# Nanobody mutations against a Klugiella aryl carrier-like protein

The target is an aryl carrier-like protein from Klugiella xanthotipulae.

Target sequence: MIFTPDSPPPTAAEARELIVHLAERYVPGVRELPGSTDLADHGLGSIELMSLTSQLRAHGCDLTFIDLIDAPSIEAWVALLTRGAVT

Starting nanobody, numbered sequentially along the chain: QVQLVESGGGLVQAGGSLRLSCAASGFTDDINEMAWYRQAPGKEREWVAAILIVLGLTKYADSVKGRFTISRDNAKNTVYLQMNSLKPEDTAVYYCYVRSYGEYWGQGTQVTVSA

Folding the sequences together gives this model.
């Protein structure tokens, strides 16, 4: 579902790499931060989050702005991308 | 206008190799993902391999792991599927898939592996 139809869901490592790759433009150094870091405290405002949501959707991630803002951390977003791996 | 053109299919003996190509043209947005699917007669379409363009990340179905290799040529927006050690079970129509600002499918190329 996420990336390609009918493919296995991404592993946590794959999801993290995509998320970090996209988030780095808004939060420089995000790769070195603890996964639980609240990114709102690191410059990820509403405009940046909307852009990030759009980019994740363009990669086939089935996420919404609300999903991301509810817990704005790499760890939480990885969990969202890797859940729902039910056939 | 967007076009996906598959080529490289054919008839080959078990143990042989084939290389499929998918040339993508007419895309005005970034290509984010390219993949191969296959569908054997009387079966549902199944995912075979994918490449996530921004990371260069490749993934394979368990049934082809170690035998098939997906790769790309960014200069030509072309993805390849190198299929080695082919088995009769690999017989199917192989479809190219692209994710850009939408999802796009090729018309398919037949691969037939004889015993």
């Amino acid at each position: 579902m996420i990336f390609t139809p009918d493919s296995p869901p991404p592993t946590a490592a794959e999801a993290r790499e995509l998320i970090v790759h996209l988030a780095e433009r808004y939060v420089p150094g995000v790769r070195e931060l603890p996964g639980s870091t609240d990114l709102a405290d690191h410059g990820l405002g509403s405009i940046e989050l909307m852009s990030l949501t759009s980019q994740l959707r363009a990669h086939g991630c089935d996420l919404t702005f609300i999903d991301l803002i509810d817990a704005p951390s790499i760890e939480a977003w990885v969990a969202l991308l890797t859940r729902g791996a039910v056939t | 206008q967007v076009q996906l053109v598959e080529s490289g299919g054919g008839l080959v003996q078990a143990g042989g190799s084939l290389r499929l190509s998918c040339a993508a043209s007419g895309f005005t947005d970034d290509i984010n993902e390219m993949a191969w699917y296959r569908q054997a007669p009387g079966k549902e379409r199944e995912w075979v391999a994918a490449i996530l363009i921004v990371l260069g990340l490749t993934k394979y179905a368990d049934s082809v792991k170690g035998r098939f290799t997906i790769s790309r040529d960014n200069a030509k927006n072309t993805v390849y599927l190198q299929m080695n050690s082919l088995k009769p079970e690999d017989t199917a129509v192989y479809y190219c898939y692209v994710r850009s600002y939408g999802e796009y499918w090729g018309q398919g190329t037949q691969v037939t592996v004889s015993a």

All structures and binding changes here come from computation, not from measurement.

## CDR contacts with the target's N-terminus and helices

The first candidate combines Leu57 to Val in the binder's CDR2 with Arg99 to Leu in CDR3, and is a poorer predicted binder. In the starting design, Leu57 rests against target Glu14, while Arg99 hydrogen-bonds to the backbone of target Phe3 and lies along His59 and Gly60. The candidate cannot be placed reliably, so neither mutation can be singled out. The starting design remains the baseline.

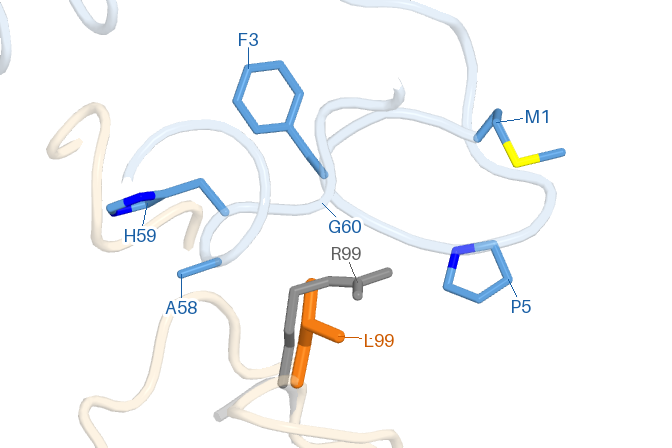
Arg99 to Leu, laid onto the earlier pose near target Phe3, His59 and Gly60, with the old side chain gray, the new one orange and the target blue. In every panel, a dashed line is a polar contact in that particular model; the text goes by what most predictions agree on, which may be fewer bonds.

Glu33 to Thr, in CDR1, is predicted to boost binding. The glutamate touches target Phe3 and hydrogen-bonds to the Thr4 backbone. Threonine simply sits against Thr4, and binder Ala50 gains contact with target Met1. A small, neutral side chain may be easier to bury here, even at the cost of a hydrogen bond. Thr33 enters the baseline.

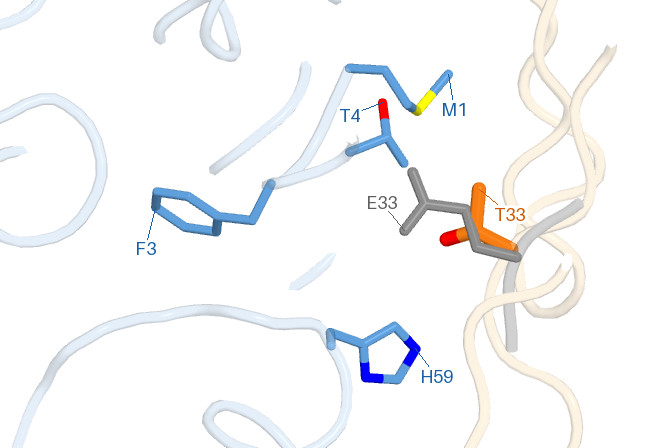
Glu33 to Thr beside target Met1, Phe3 and Thr4.

With Leu55 to Met in CDR2, computed binding goes down. Leucine fits against Glu17, Leu18 and His21 on a target helix. Methionine reaches only Glu17 and Leu18, and binder Ala50 loses target Met1. The flexible, unbranched chain probably fills this site less well, and Leu55 stays.

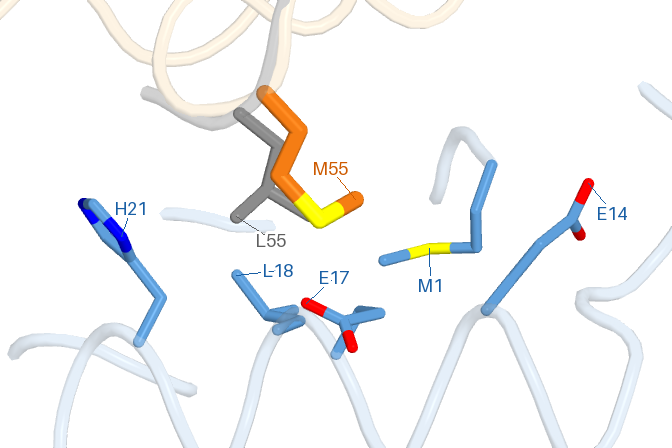
Leu55 to Met near target Glu17, Leu18 and His21.

Leu52 to Phe, also in CDR2, is predicted to be tolerated, with little change. The position trades target Leu18 for Phe3 and Thr4. Nearby, binder Val54 gains target His59, Leu55 exchanges His21 for Phe3, and Ala50 loses Met1. The gains and losses appear to cancel, so the baseline keeps Leu52.

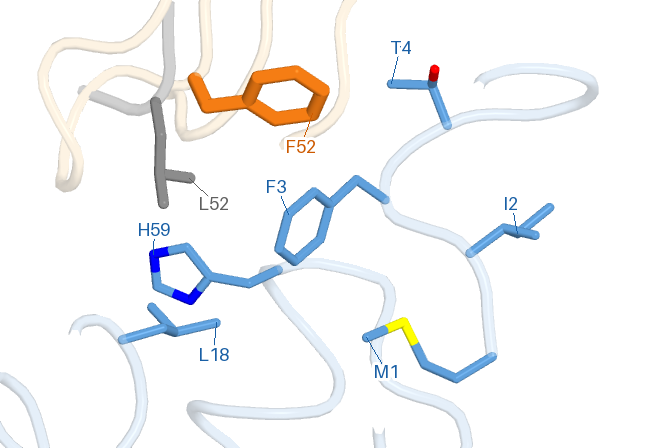
Leu52 to Phe among target Phe3, Thr4 and Leu18.

The predicted effect of Asn32 to Arg, in CDR1, is positive. Asparagine hydrogen-bonds to the backbone of target Ala58 and touches His59. Arginine gives up that bond but lies against both residues, perhaps helped by its long aliphatic stem. Binder Thr33 moves from target Thr4 to Phe3, adding a backbone hydrogen bond, and framework Tyr37 leaves Pro5, and its bond there, for Thr4. Arg32 is carried forward.

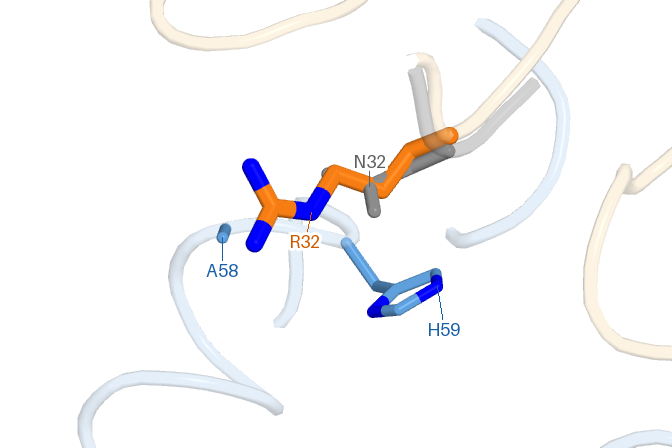
Asn32 to Arg against target Ala58 and His59.

On this baseline, reverting Thr33 to Glu is predicted to be severely damaging. Threonine both touches target Phe3 and bonds to its backbone, whereas the glutamate candidate has no dependable pose. A longer, charged side chain may be hard to accommodate with these neighbors, though no contacts are available to confirm that. Thr33 stays.

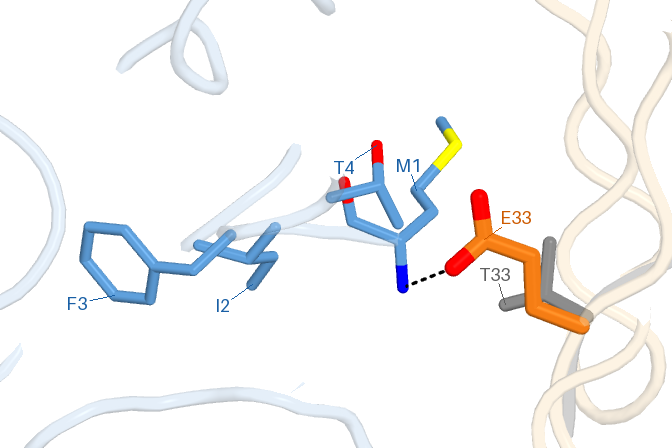
Thr33 to Glu near target Ile2, Phe3 and Thr4.

## CDR2 and its neighbors around target Phe3 and Glu14

Pairing Arg32 to Tyr with Leu57 to Tyr gives a much poorer predicted binder. Binder Tyr32 covers target Ala58 and His59 as arginine does, but without the charge. Tyr57 keeps target Glu14 and adds Glu17 while losing Phe3, and binder Tyr37 comes away from Thr4. The lost charge or the lost hydrophobic contact could be responsible. Neither mutation is kept.

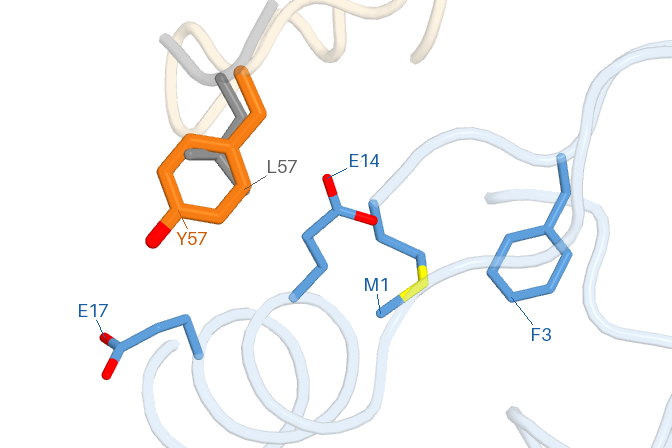
Leu57 to Tyr near target Phe3, Glu14 and Glu17.

Computed binding drops steeply with Leu57 to Asp alone. Binder Leu57 spans target Phe3 and Glu14, and the aspartate candidate yields no trustworthy placement. Aspartate removes a hydrophobic partner for Phe3 and would put a negative charge near Glu14 and Glu17, a plausible double penalty. The baseline retains leucine.

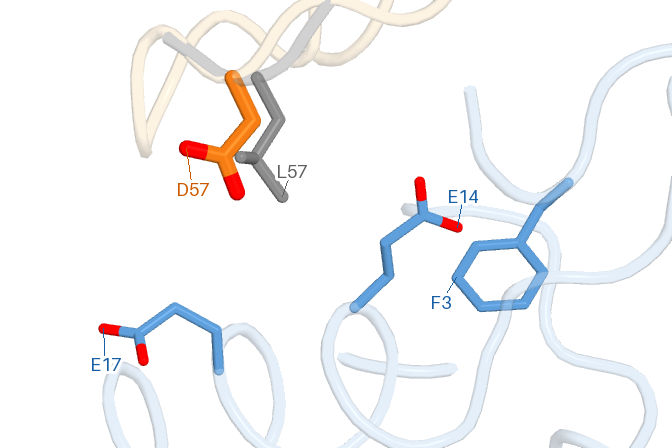
Leu57 to Asp near target Phe3, Glu14 and Glu17.

Together, Ala50 to Leu and Leu52 to Val in CDR2 are predicted to be advantageous. Binder position 50 extends its contact from target Phe3 to Thr4 as well, while position 52 releases Ile2 and holds Phe3. Binder Thr33 shifts back to Thr4, giving up its contact and bond with Phe3. Tyr37 returns from Thr4 to Pro5 and regains the backbone hydrogen bond. Enlarging one side chain while trimming its neighbor may cradle the target's N-terminal loop better, but their shares cannot be separated. Both join the baseline.

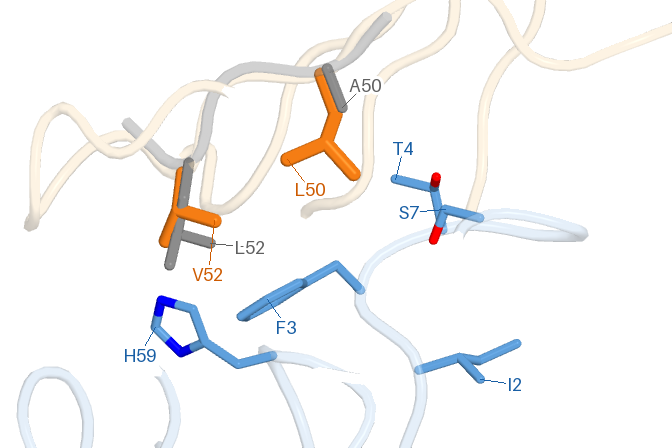
Ala50 to Leu and Leu52 to Val around target Ile2, Phe3 and Thr4.

Arg99 to Lys leaves computed binding about level. Arginine bonds to the backbone of target Phe3 and touches His59. Lysine instead bonds to the Ala58 backbone, and binder Leu50 loses target Thr4. A long, positively charged donor seems able to use either backbone partner. With no clear gain, Arg99 stays.

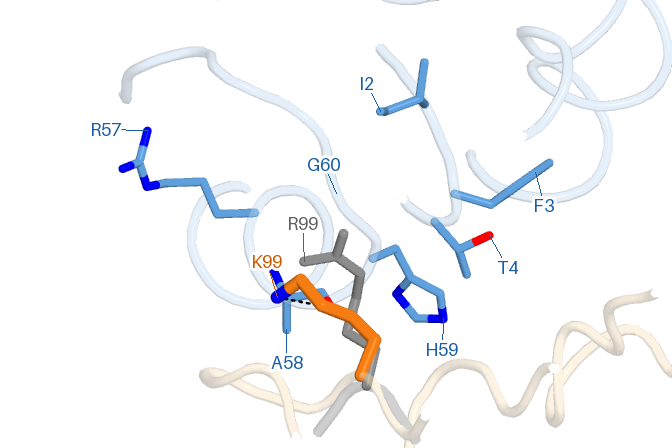
Arg99 to Lys near target Phe3, Ala58 and His59.

Leu55 to Tyr is predicted to diminish binding sharply. Tyrosine keeps leucine's contacts with target Glu17, Leu18 and His21, and adds a hydrogen bond to the Glu14 backbone. However, binder Leu50 and Lys59 both lose target Phe3, and Val54 loses His21. The bulky ring probably displaces its neighbors at a cost the new bond cannot repay. The mutation is dropped.

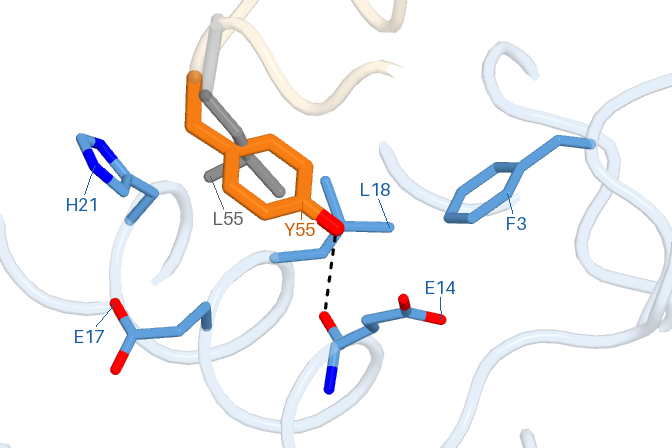
Leu55 to Tyr along target Glu14, Glu17, Leu18 and His21.

## CDR3, CDR1 and CDR2 across the binding face

For Val54 to Ile in CDR2 with Glu103 to Phe in CDR3, the predicted effect is negative. Binder Val54 touches only target His21, while isoleucine also reaches Leu18 and Leu22 and bonds to His21 through its own backbone. Glu103 grazes target Pro5, and phenylalanine finds no lasting partner. The richer contacts at position 54 do not explain the decline, and either mutation could cause it. The baseline is unchanged.

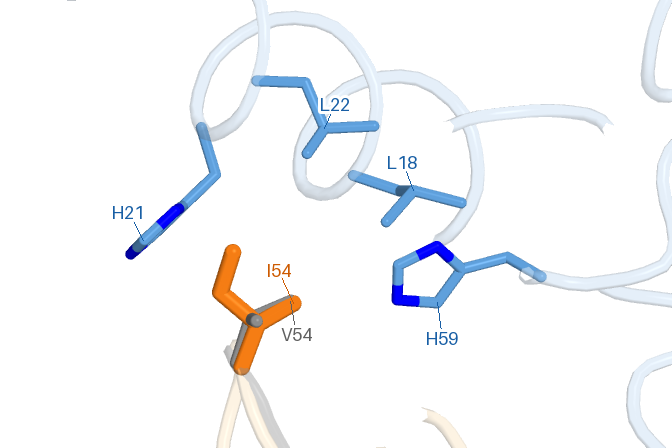
Val54 to Ile beside target Leu18, His21 and Leu22.

Arg99 to Tyr makes a poorer predicted binder. The ring covers target Ala58, His59 and Gly60, and binder Tyr101 gains hydrogen bonds to target Ser54 and the Ala58 backbone. Arginine's bond to the Phe3 backbone disappears, as does binder Thr33's contact with Thr4. Since lysine also lacks the Phe3 bond yet is tolerated, the missing positive charge is a likelier cause. Arg99 is retained.

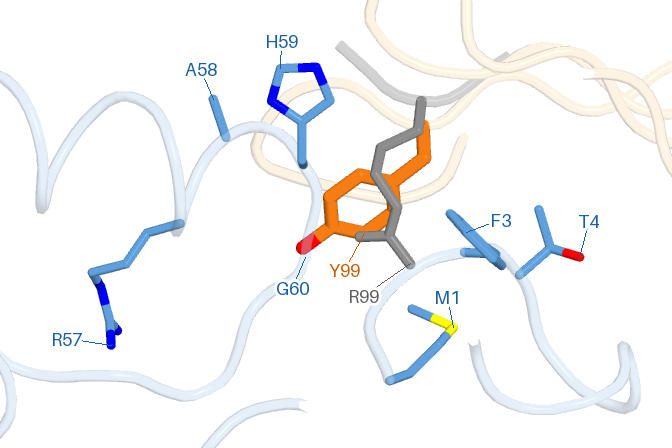
Arg99 to Tyr near target Phe3, Ala58, His59 and Gly60.

When Leu50 to Gly is introduced, computed binding goes down. Leucine covers target Phe3 and Thr4, and glycine holds neither. Binder Leu57 and Lys59 also lose Phe3, and Arg99 loses its bond to that residue's backbone. New contacts, a bond from Lys59 to the target Pro9 backbone and Arg99 against Gly60, do not compensate. Leu50 appears to support the whole cluster around Phe3, and it stays.

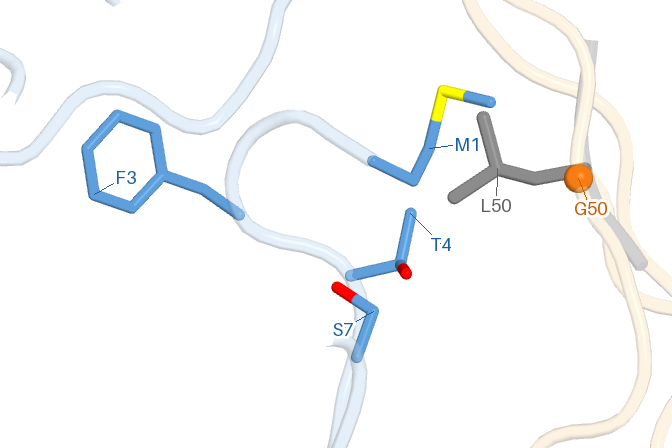
Leu50 to Gly beside target Phe3 and Thr4.

Thr33 to Glu, now combined with Tyr101 to Phe in CDR3, is predicted to be tolerated without a real gain. Threonine touches target Thr4, whereas glutamate reaches Phe3, Thr4 and His59 and hydrogen-bonds to the histidine. Binder Ala35 gains target Thr4, and Lys59 loses Phe3. Neither ring at position 101 engages the target steadily. The earlier penalty for glutamate therefore seems to depend on context, perhaps on Leu50 and Val52 or on the accompanying mutation. Neither change is adopted.

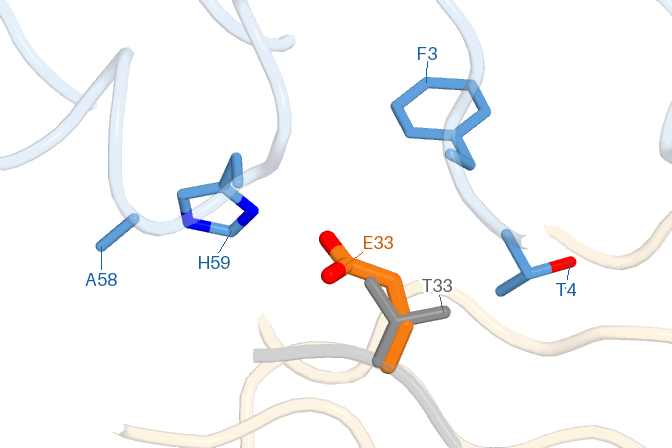
Thr33 to Glu among target Phe3, Thr4 and His59.

Arg99 to Gln is predicted to be strongly damaging. Glutamine preserves the hydrogen bond to the backbone of target Phe3 but no longer touches His59, so that bond alone is not enough. Taken with lysine and tyrosine, this suggests that the position benefits from a long, positive side chain. Arginine remains.

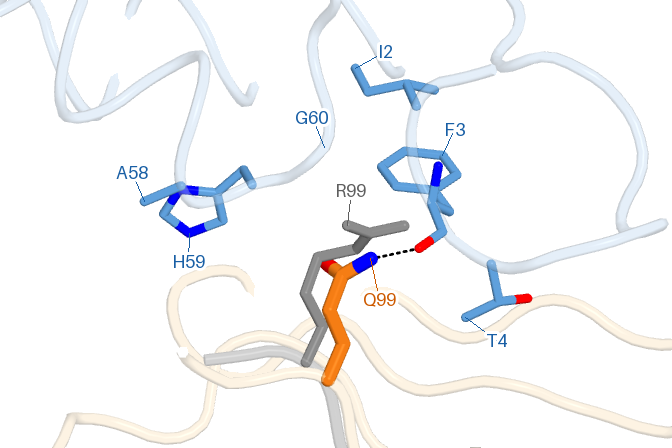
Arg99 to Gln near target Phe3 and His59.

A large fall in computed binding follows Leu55 to Pro. Proline touches the same target Glu17, Leu18 and His21 as leucine, and binder Lys59 even gains target Pro8, so the contacts do not account for the result. Proline may strain the CDR2 backbone or fill the site too shallowly. Leu55 is kept.

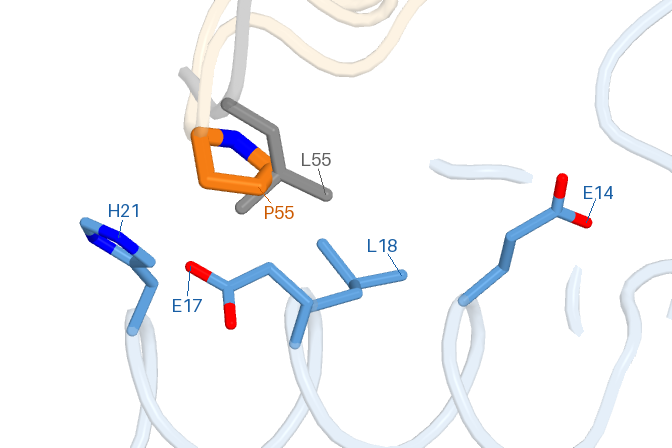
Leu55 to Pro against target Glu17, Leu18 and His21.

Val54 to Ile with Glu103 to Tyr produces a far poorer predicted binder. In the baseline, binder Val54 meets target His21 and Glu103 only brushes Pro5. The candidate's pose is too uncertain to interpret. Both Ile54 candidates also replace Glu103 with an aromatic residue, so the cause stays unresolved, and the pair is set aside.

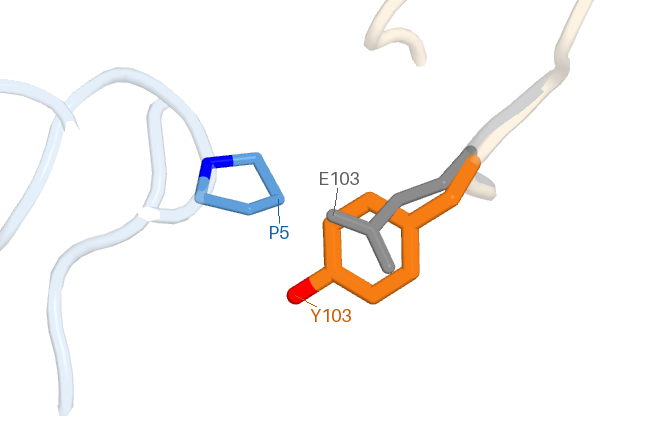
Glu103 to Tyr, laid onto the earlier pose near target Pro5.

Ser100 to Ala, in CDR3, makes essentially no difference to predicted binding. Both side chains make only glancing contact with target Ala58, which suggests that the hydroxyl contributes little. The baseline keeps serine.

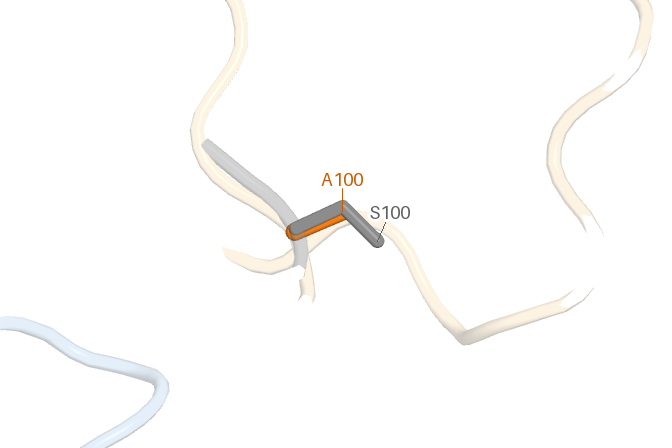
Ser100 to Ala, with no target residue close enough to be drawn.

## The resulting interface

The best design carries Asn32 to Arg, Glu33 to Thr, Ala50 to Leu and Leu52 to Val. It is a far better predicted binder than the starting nanobody, although confidence in its modelled interface is only moderate.

Final sequence: QVQLVESGGGLVQAGGSLRLSCAASGFTDDIRTMAWYRQAPGKEREWVALIVIVLGLTKYADSVKGRFTISRDNAKNTVYLQMNSLKPEDTAVYYCYVRSYGEYWGQGTQVTVSA

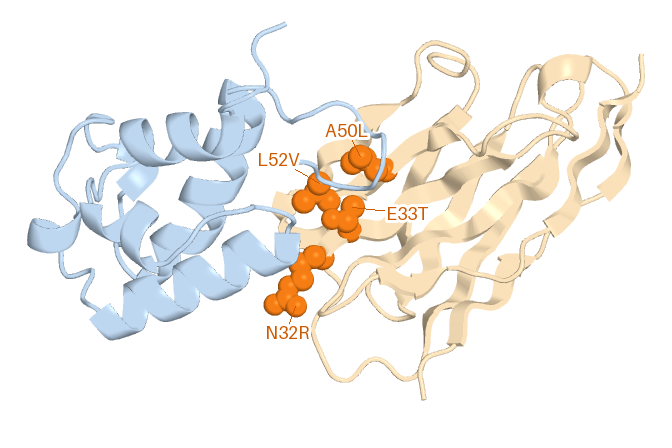
The final complex, with the target pale blue, the binder pale orange and the side chains that differ from the start as orange spheres.

The predictions favor a hydrophobic cradle for the target's N-terminal loop. Binder Leu50, Val52 and Leu57 surround target Phe3, while Thr33, Tyr37 and Tyr97 line Thr4 and Pro5. Small, neutral threonine is the most dependable choice at position 33. Binder Trp47 against target Ser7 and Pro8, and the salt bridge from binder Lys59 to target Glu14, feature in both the starting and final models, but neither they nor Tyr37 and Tyr97 are tested by mutation.

On the target helix bearing Glu17, Leu18 and His21, the predictions favor branched, aliphatic leucine at binder position 55, with Val54 alongside. Near target Ala58 and His59, they favor long, positive side chains: arginine at binder position 32, and arginine or lysine at 99.

They disfavor glycine at binder position 50, aspartate at 57, methionine, tyrosine or proline at 55, and glutamine or tyrosine at 99. Extra contacts or hydrogen bonds do not by themselves improve predicted binding, particularly when they come at the expense of the packing around target Phe3.